The target is a SirA family protein from Bacillota: MKRIDTCGMSCPQPVLMTKKSLEENPEGLDIIVDNNTAKGNVERFLKSAGYKTAVREEDDTFLIEARK

The starting design is a 93-residue minibinder: QSFFARLFANFLSEEAARELEAIMRGLIQHYVEEESEESLEEFLELLVRFMKYFILDENPEASEAEVERFLERNREAIYREIERLIREARRRQ

Modelled complex:
């Protein structure tokens, strides 16, 4: 599954990068985010786009796994 | 005060409404800049679903049905504003 890293990005860039990557990888995506604001917004966007999400906390980041 | 801050005043703080607007404006700009296979109707529906989930997370006491009814009652006005923002973004390209 493709993985993108949005660490260091401020709103709204994590959501925009996620949308752009899903346009190229509609089957799913893994997204790394480094703050709770990005985590919430990326999850809300993924749900809105019809994906199921699972989140794992890893060190100082969250890994969001988006699947159909 | 923006359209979305006024519309969602009963669900969102001013700070949350600004965050929502920033994300929506970013998504609109991306839609305008990219030649996506996504139709305007599909994009508008995506944005309304995003608003729903955003409001529910920020207002846990509101029910999904309540938020859905509110969004549906205001759908025409929401679509008009998003389309206005799309036109605005296109002029800046």
């Amino acid at each position: 599954m493709k993985r993108i890293d949005t660490c260091g990005m401020s709103c709204p860039q994590p959501v925009l990068m996620t949308k752009k990557s899903l346009e190229e990888n509609p089957e799913g995506l893994d997204i790394i985010v480094d703050n709770n604001t990005a985590k919430g917004n990326v999850e809300r966007f993924l749900k809105s786009a019809g994906y199921k999400t699972a989140v794992r906390e890893e060190d100082d980041t969250f890994l969001i796994e988006a699947r159909k | 005060q923006s359209f979305f801050a006024r519309l969602f005043a009963n669900f969102l703080s001013e700070e949350a409404a600004r965050e929502l607007e920033a994300i929506m404006r970013g998504l609109i700009q991306h839609y305008v800049e990219e030649e996506s296979e996504e139709s305007l109707e599909e994009f508008l529906e995506l944005l309304v679903r995003f608003m729903k989930y955003f409001i529910l997370d920020e207002n846990p006491e509101a029910s999904e049905a309540e938020v859905e009814r509110f969004l549906e009652r205001n759908r025409e006005a929401i679509y008009r504003e998003i389309e206005r923002l799309i036109r605005e973004a296109r002029r800046r390209q």

The binder rests on the target through its second and third helices. On helix 2, E19 hydrogen-bonds to target N41, I23 and L27 cover a patch including target P12, V15, L16 and F45, and H30 reaches target K19, K20 and E23. The loop residue E38 pairs with target K19. On helix 3, L46, R49, F50, Y53, F54 and D57 line the target's surface from R44 to A49.

All structures and binding outcomes here come from computational modelling, and none is measured.

## Mutant 1

Do F50→S, F54→W and D57→W disrupt association with the target? Yes, severely, the prediction says.

No reliable bound arrangement emerges. F50 packs against target R44 and F45, while F54 and D57 also hold R44. Removing the first ring, enlarging the second and erasing D57's salt bridge could each contribute.

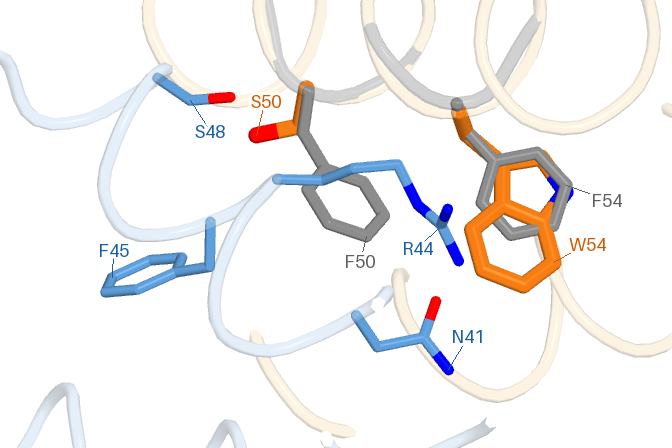
F50→S and F54→W overlaid on the earlier pose near target R44 and F45, with old side chains gray, new ones orange and target residues blue. Here and below, any dashes link polar atoms that lie close in one sampled model; the description keeps to bonds found in a majority of the models.

## Mutant 2

If built, would the A22→H, H30→Y and Y53→N mutant beat the running best? Most likely, yes, by a wide predicted margin.

A22 only grazes target C11 and P12, whereas histidine packs against both and hydrogen-bonds to C11's backbone. Y30 keeps H30's contacts, including the hydrogen bond to target E23. N53 gives up packing on target R44, stays against K47 and hydrogen-bonds to S48. The new polar contacts may explain the gain, though no substitution is tested alone. All three carry forward.

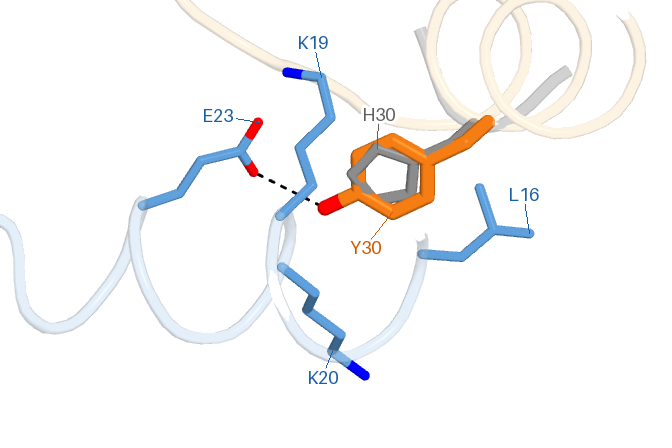
H30→Y beside target L16, K19, K20 and E23.

## Mutant 3

Should we expect F50→Y, N53→Y and F54→I to change binding? Yes, for the worse, in the model.

Y50 adds a hydrogen bond to target N41, and I54 still touches target R44. Y53 recovers its original packing but loses asparagine's hydrogen bond to target S48. That trade may be costly, but the three effects cannot be separated.

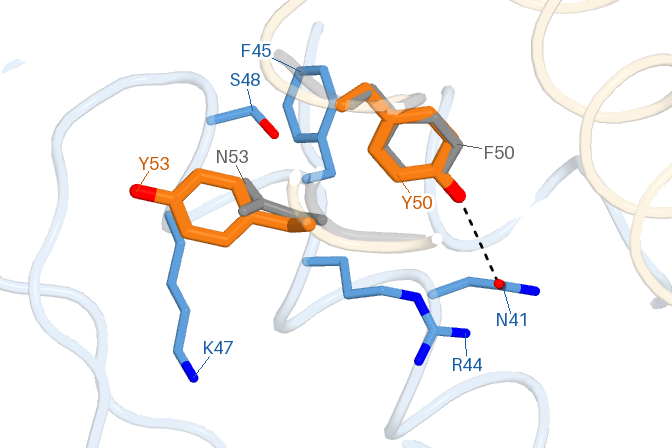
F50→Y and N53→Y among target N41, R44, F45, K47 and S48.

## Mutant 4

What happens with H22→W, L27→Y and N53→A? Predicted binding gets much weaker.

The model cannot place this mutant with confidence. Large rings may crowd helix 2 against target C11, P12, V15 and L16, and alanine cannot supply N53's side-chain hydrogen bond to target S48.

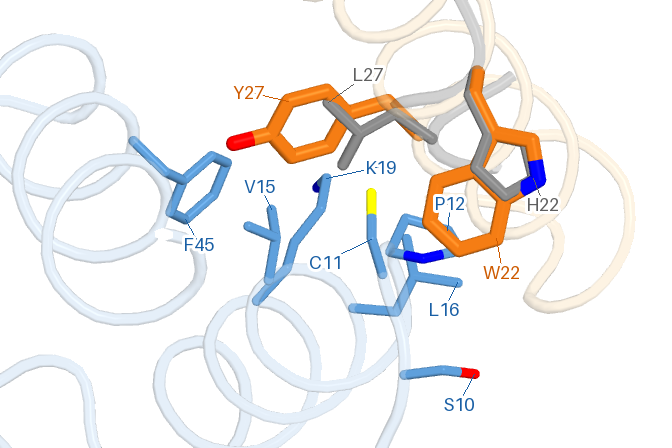
L27→Y and H22→W superimposed on the earlier pose by target C11, P12, V15 and L16.

## Mutant 5

Is the L46→Q, D57→E and E58→A version a better binder than the running best? No, it is predicted to be far poorer.

Leucine sits against target F45, S48 and A49, which polar glutamine hardly reaches. E57 touches target R44 without the salt bridge, and A58 loses glutamate's faint contact there. The binder's F50 backbone also stops hydrogen-bonding to target S48, suggesting that helix 3 loosens.

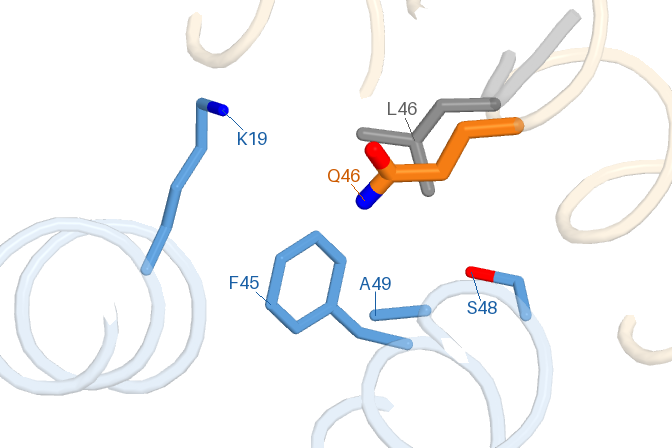
L46→Q facing target F45, S48 and A49.

## Mutant 6

After G26→Y, F50→L and D57→W, does the binder hold on more or less avidly? Far less avidly, the calculation suggests.

No convincing complex forms. G26 lies near target P12 and L16, perhaps leaving no room for tyrosine. The mutant also gives up F50's ring and D57's charge, both of which meet target R44.

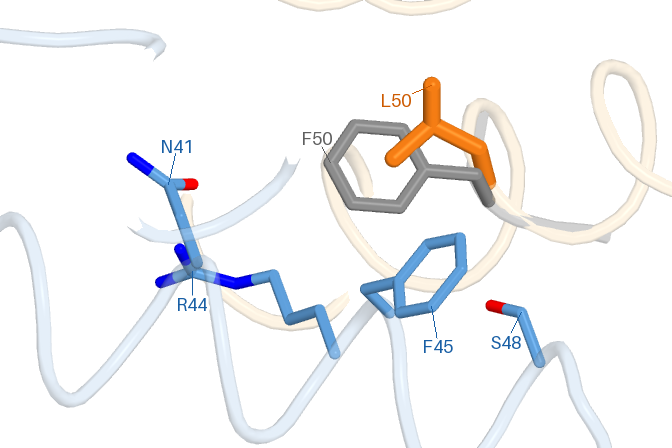
F50→L placed on the earlier pose beside target N41, R44, F45 and S48.

## Mutant 7

Does N53→D disrupt association? Yes, the predicted disruption is large.

Aspartate keeps the hydrogen bond to target S48, adds packing on R44 and forms a salt bridge with K47, so its own contacts do not explain the result. Farther away, the binder's H22 loses its hydrogen bond to target C11, possibly because the new charge shifts the pose.

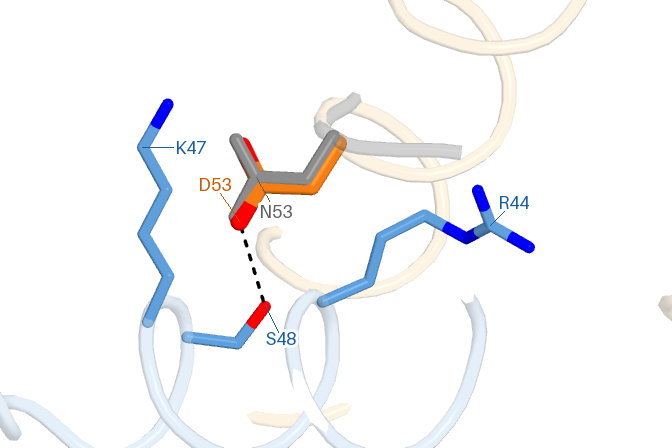
N53→D beside target R44, K47 and S48.

## Mutant 8

Would an E38→L mutant beat the running best? Probably not; it is expected to fall far short.

The loop glutamate forms a salt bridge with target K19, while lying near the like-charged target E23. Leucine makes no lasting contact. The attraction to K19 apparently matters more than any repulsion from E23.

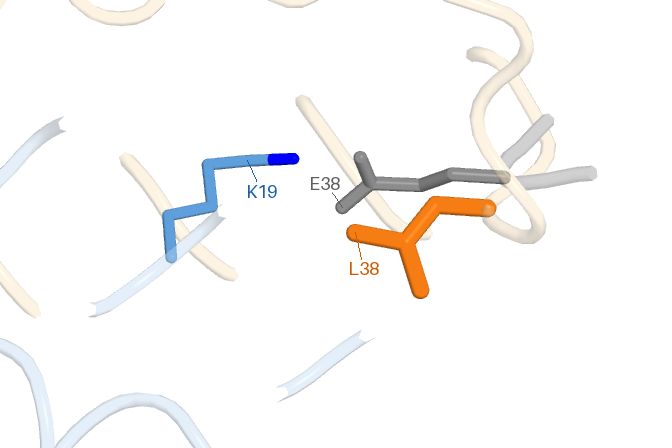
E38→L near target K19.

## Mutant 9

Should I23→Y, L27→F and F50→I leave binding intact or change it? They change predicted binding greatly, for the worse.

The bound position becomes uncertain. I23 lies against target C11, P12 and N41, and L27 against target V15, L16 and K19. Two rings may overfill this space, while isoleucine lacks the flat face F50 offers target R44 and F45.

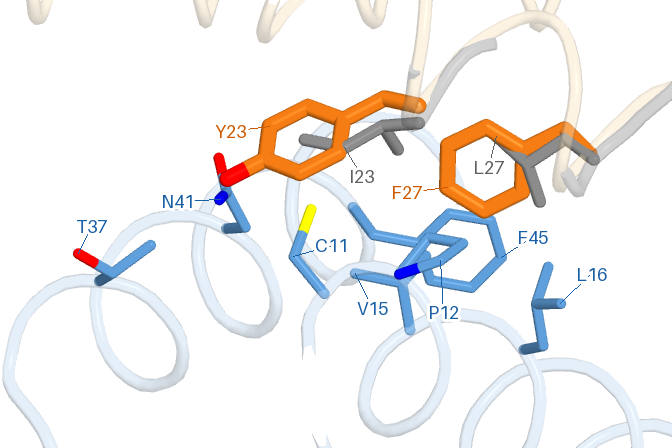
I23→Y and L27→F overlaid on the earlier pose near target C11, P12, V15, L16 and F45.

## Mutant 10

What happens with L27→F alone? Modelled binding gets weaker.

Phenylalanine keeps leucine's contacts with target V15, L16 and K19 and also reaches F45, while the binder's I23 slips off target P12. The contacts give no clear cause, but the ring may be too bulky for helix 2 to settle well.

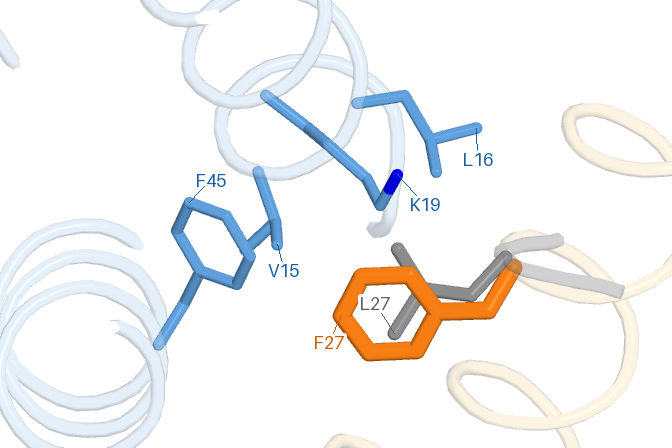
L27→F against target V15, L16, K19 and F45.

## Mutant 11

Is the Y30→E, L46→I and R49→Q version the better binder? No, it is computed to be much poorer.

No dependable pose is found. Glutamate replaces a ring lying along target K19 and K20 and may repel target E23. Isoleucine reshapes the contact with target F45, and glutamine may be too short to keep R49's hydrogen bond to the backbone of target S48.

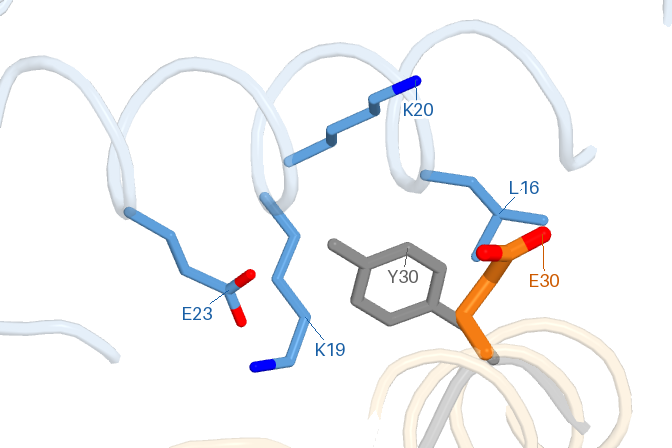
Y30→E superimposed on the earlier pose by target K19, K20 and E23.

## Mutant 12

After E58→D, is binding more or less avid? Less avid, by the model's estimate.

Glutamate only brushes target R44, and the shorter aspartate makes no consistent contact. The binder's N53 also leaves target K47. These small changes explain little, although glutamate's longer reach toward the arginine may help.

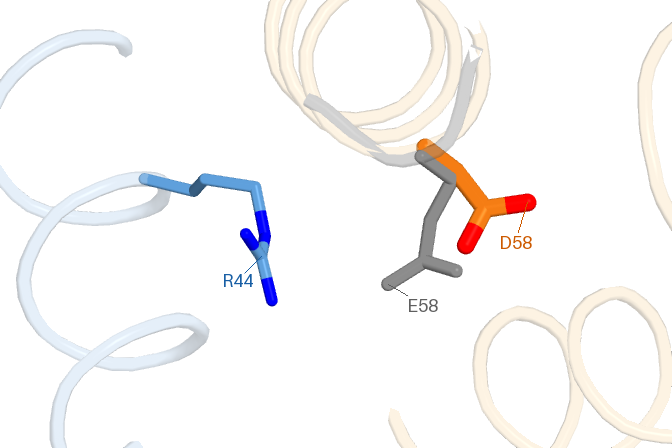
E58→D near target R44.

## Mutant 13

Does L46→I disrupt association? Yes, heavily, according to the prediction.

Isoleucine is as large and hydrophobic as leucine but branches nearer the backbone. It scarcely meets target F45 and S48 and misses A49. The binder's F50 and N53 both lose their hydrogen bonds to target S48, so leucine's shape appears to seat this stretch of helix 3.

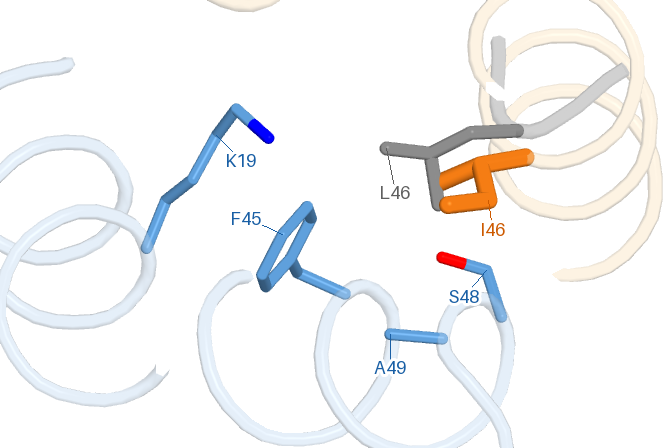
L46→I facing target F45, S48 and A49.

## Mutant 14

Would the L46→R, R49→K and N53→I mutant outdo the running best? Probably not; its predicted binding is far weaker.

The model settles on no clear pose. Arginine brings charge to the largely nonpolar site by target F45 and A49. Lysine may not reproduce R49's hydrogen bond to target S48, and isoleucine's side chain cannot make N53's.

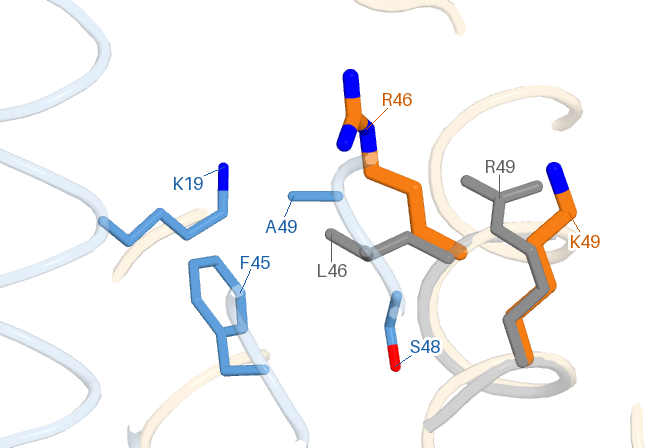
L46→R and R49→K placed on the earlier pose near target F45, S48 and A49.

## Mutant 15

Should we expect F50→H, F54→M and E58→D to alter binding? Yes, the predicted change is large and for the worse.

This mutant has no trustworthy docked position. Both phenylalanines that pack on target R44 are replaced, one by a smaller polar ring and one by a flexible chain. E58→D is already unfavorable alone, so their share of the loss is unknown.

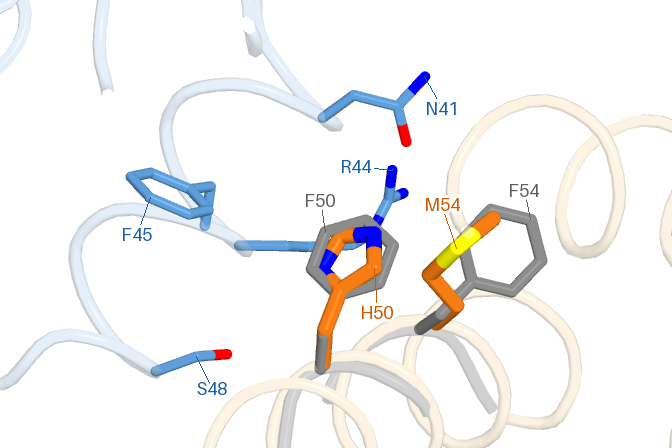
F50→H and F54→M overlaid on the earlier pose beside target R44 and F45.

## Mutant 16

What happens with I23→V? Predicted binding improves.

Isoleucine touches target C11, P12 and N41, whereas the smaller valine packs on target V15. Elsewhere, the binder's N53 moves from target K47 to R44, and E58 forms a salt bridge with R44. Trimming the side chain may let both helices settle more comfortably. The substitution is kept.

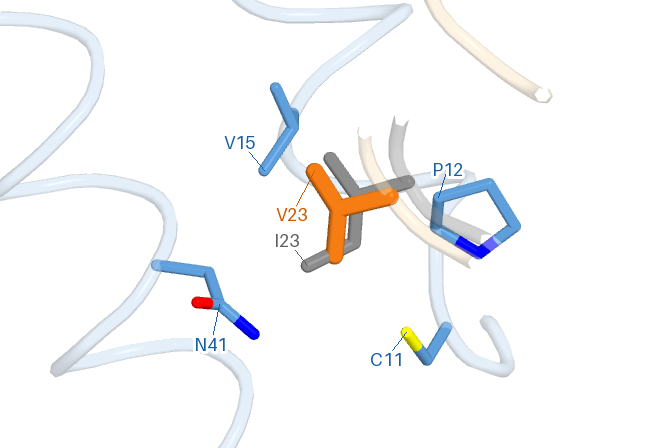
I23→V among target C11, P12, V15 and N41.

## The resulting design

Mutant 16 is the overall best, combining A22→H, I23→V, H30→Y and Y53→N. It is predicted to bind far better than the starting design, with a confidently modelled interface.

Its sequence is: QSFFARLFANFLSEEAARELEHVMRGLIQYYVEEESEESLEEFLELLVRFMKNFILDENPEASEAEVERFLERNREAIYREIERLIREARRRQ

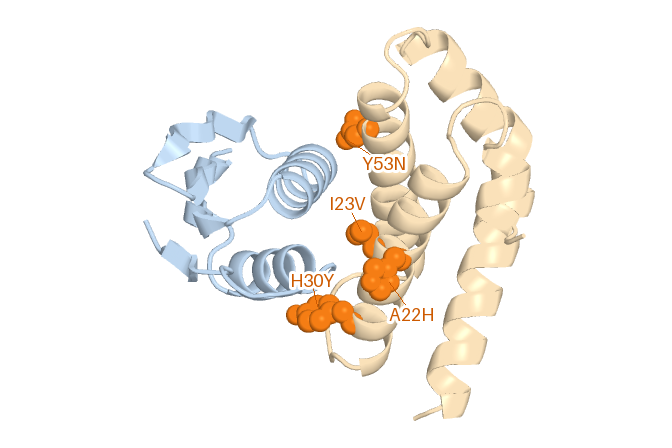
The final complex, with the target pale blue, the binder pale orange and the side chains that differ from the start as orange spheres.

On helix 2, the predictions favor modest aliphatic side chains against the target's V15 patch: valine over isoleucine at binder position 23, and leucine over phenylalanine at 27. They favor H22 at target C11, Y30 at target E23 and N53 at target S48 as a set. Binder E19 hydrogen-bonds to target N41 but is never varied, and the loop is best with E38 paired to target K19.

On helix 3, the predictions favor leucine at 46, against target F45, S48 and A49, and glutamate at 58, near target R44. The best design also keeps R49 at target S48 and F50, F54 and D57 around target R44, though these are only ever changed in combinations.

The predictions argue against extra bulk in the middle of helix 2, isoleucine at 46, aspartate at 53 or 58, and losing the acid at 38. An added contact, even a salt bridge, does not guarantee better predicted binding.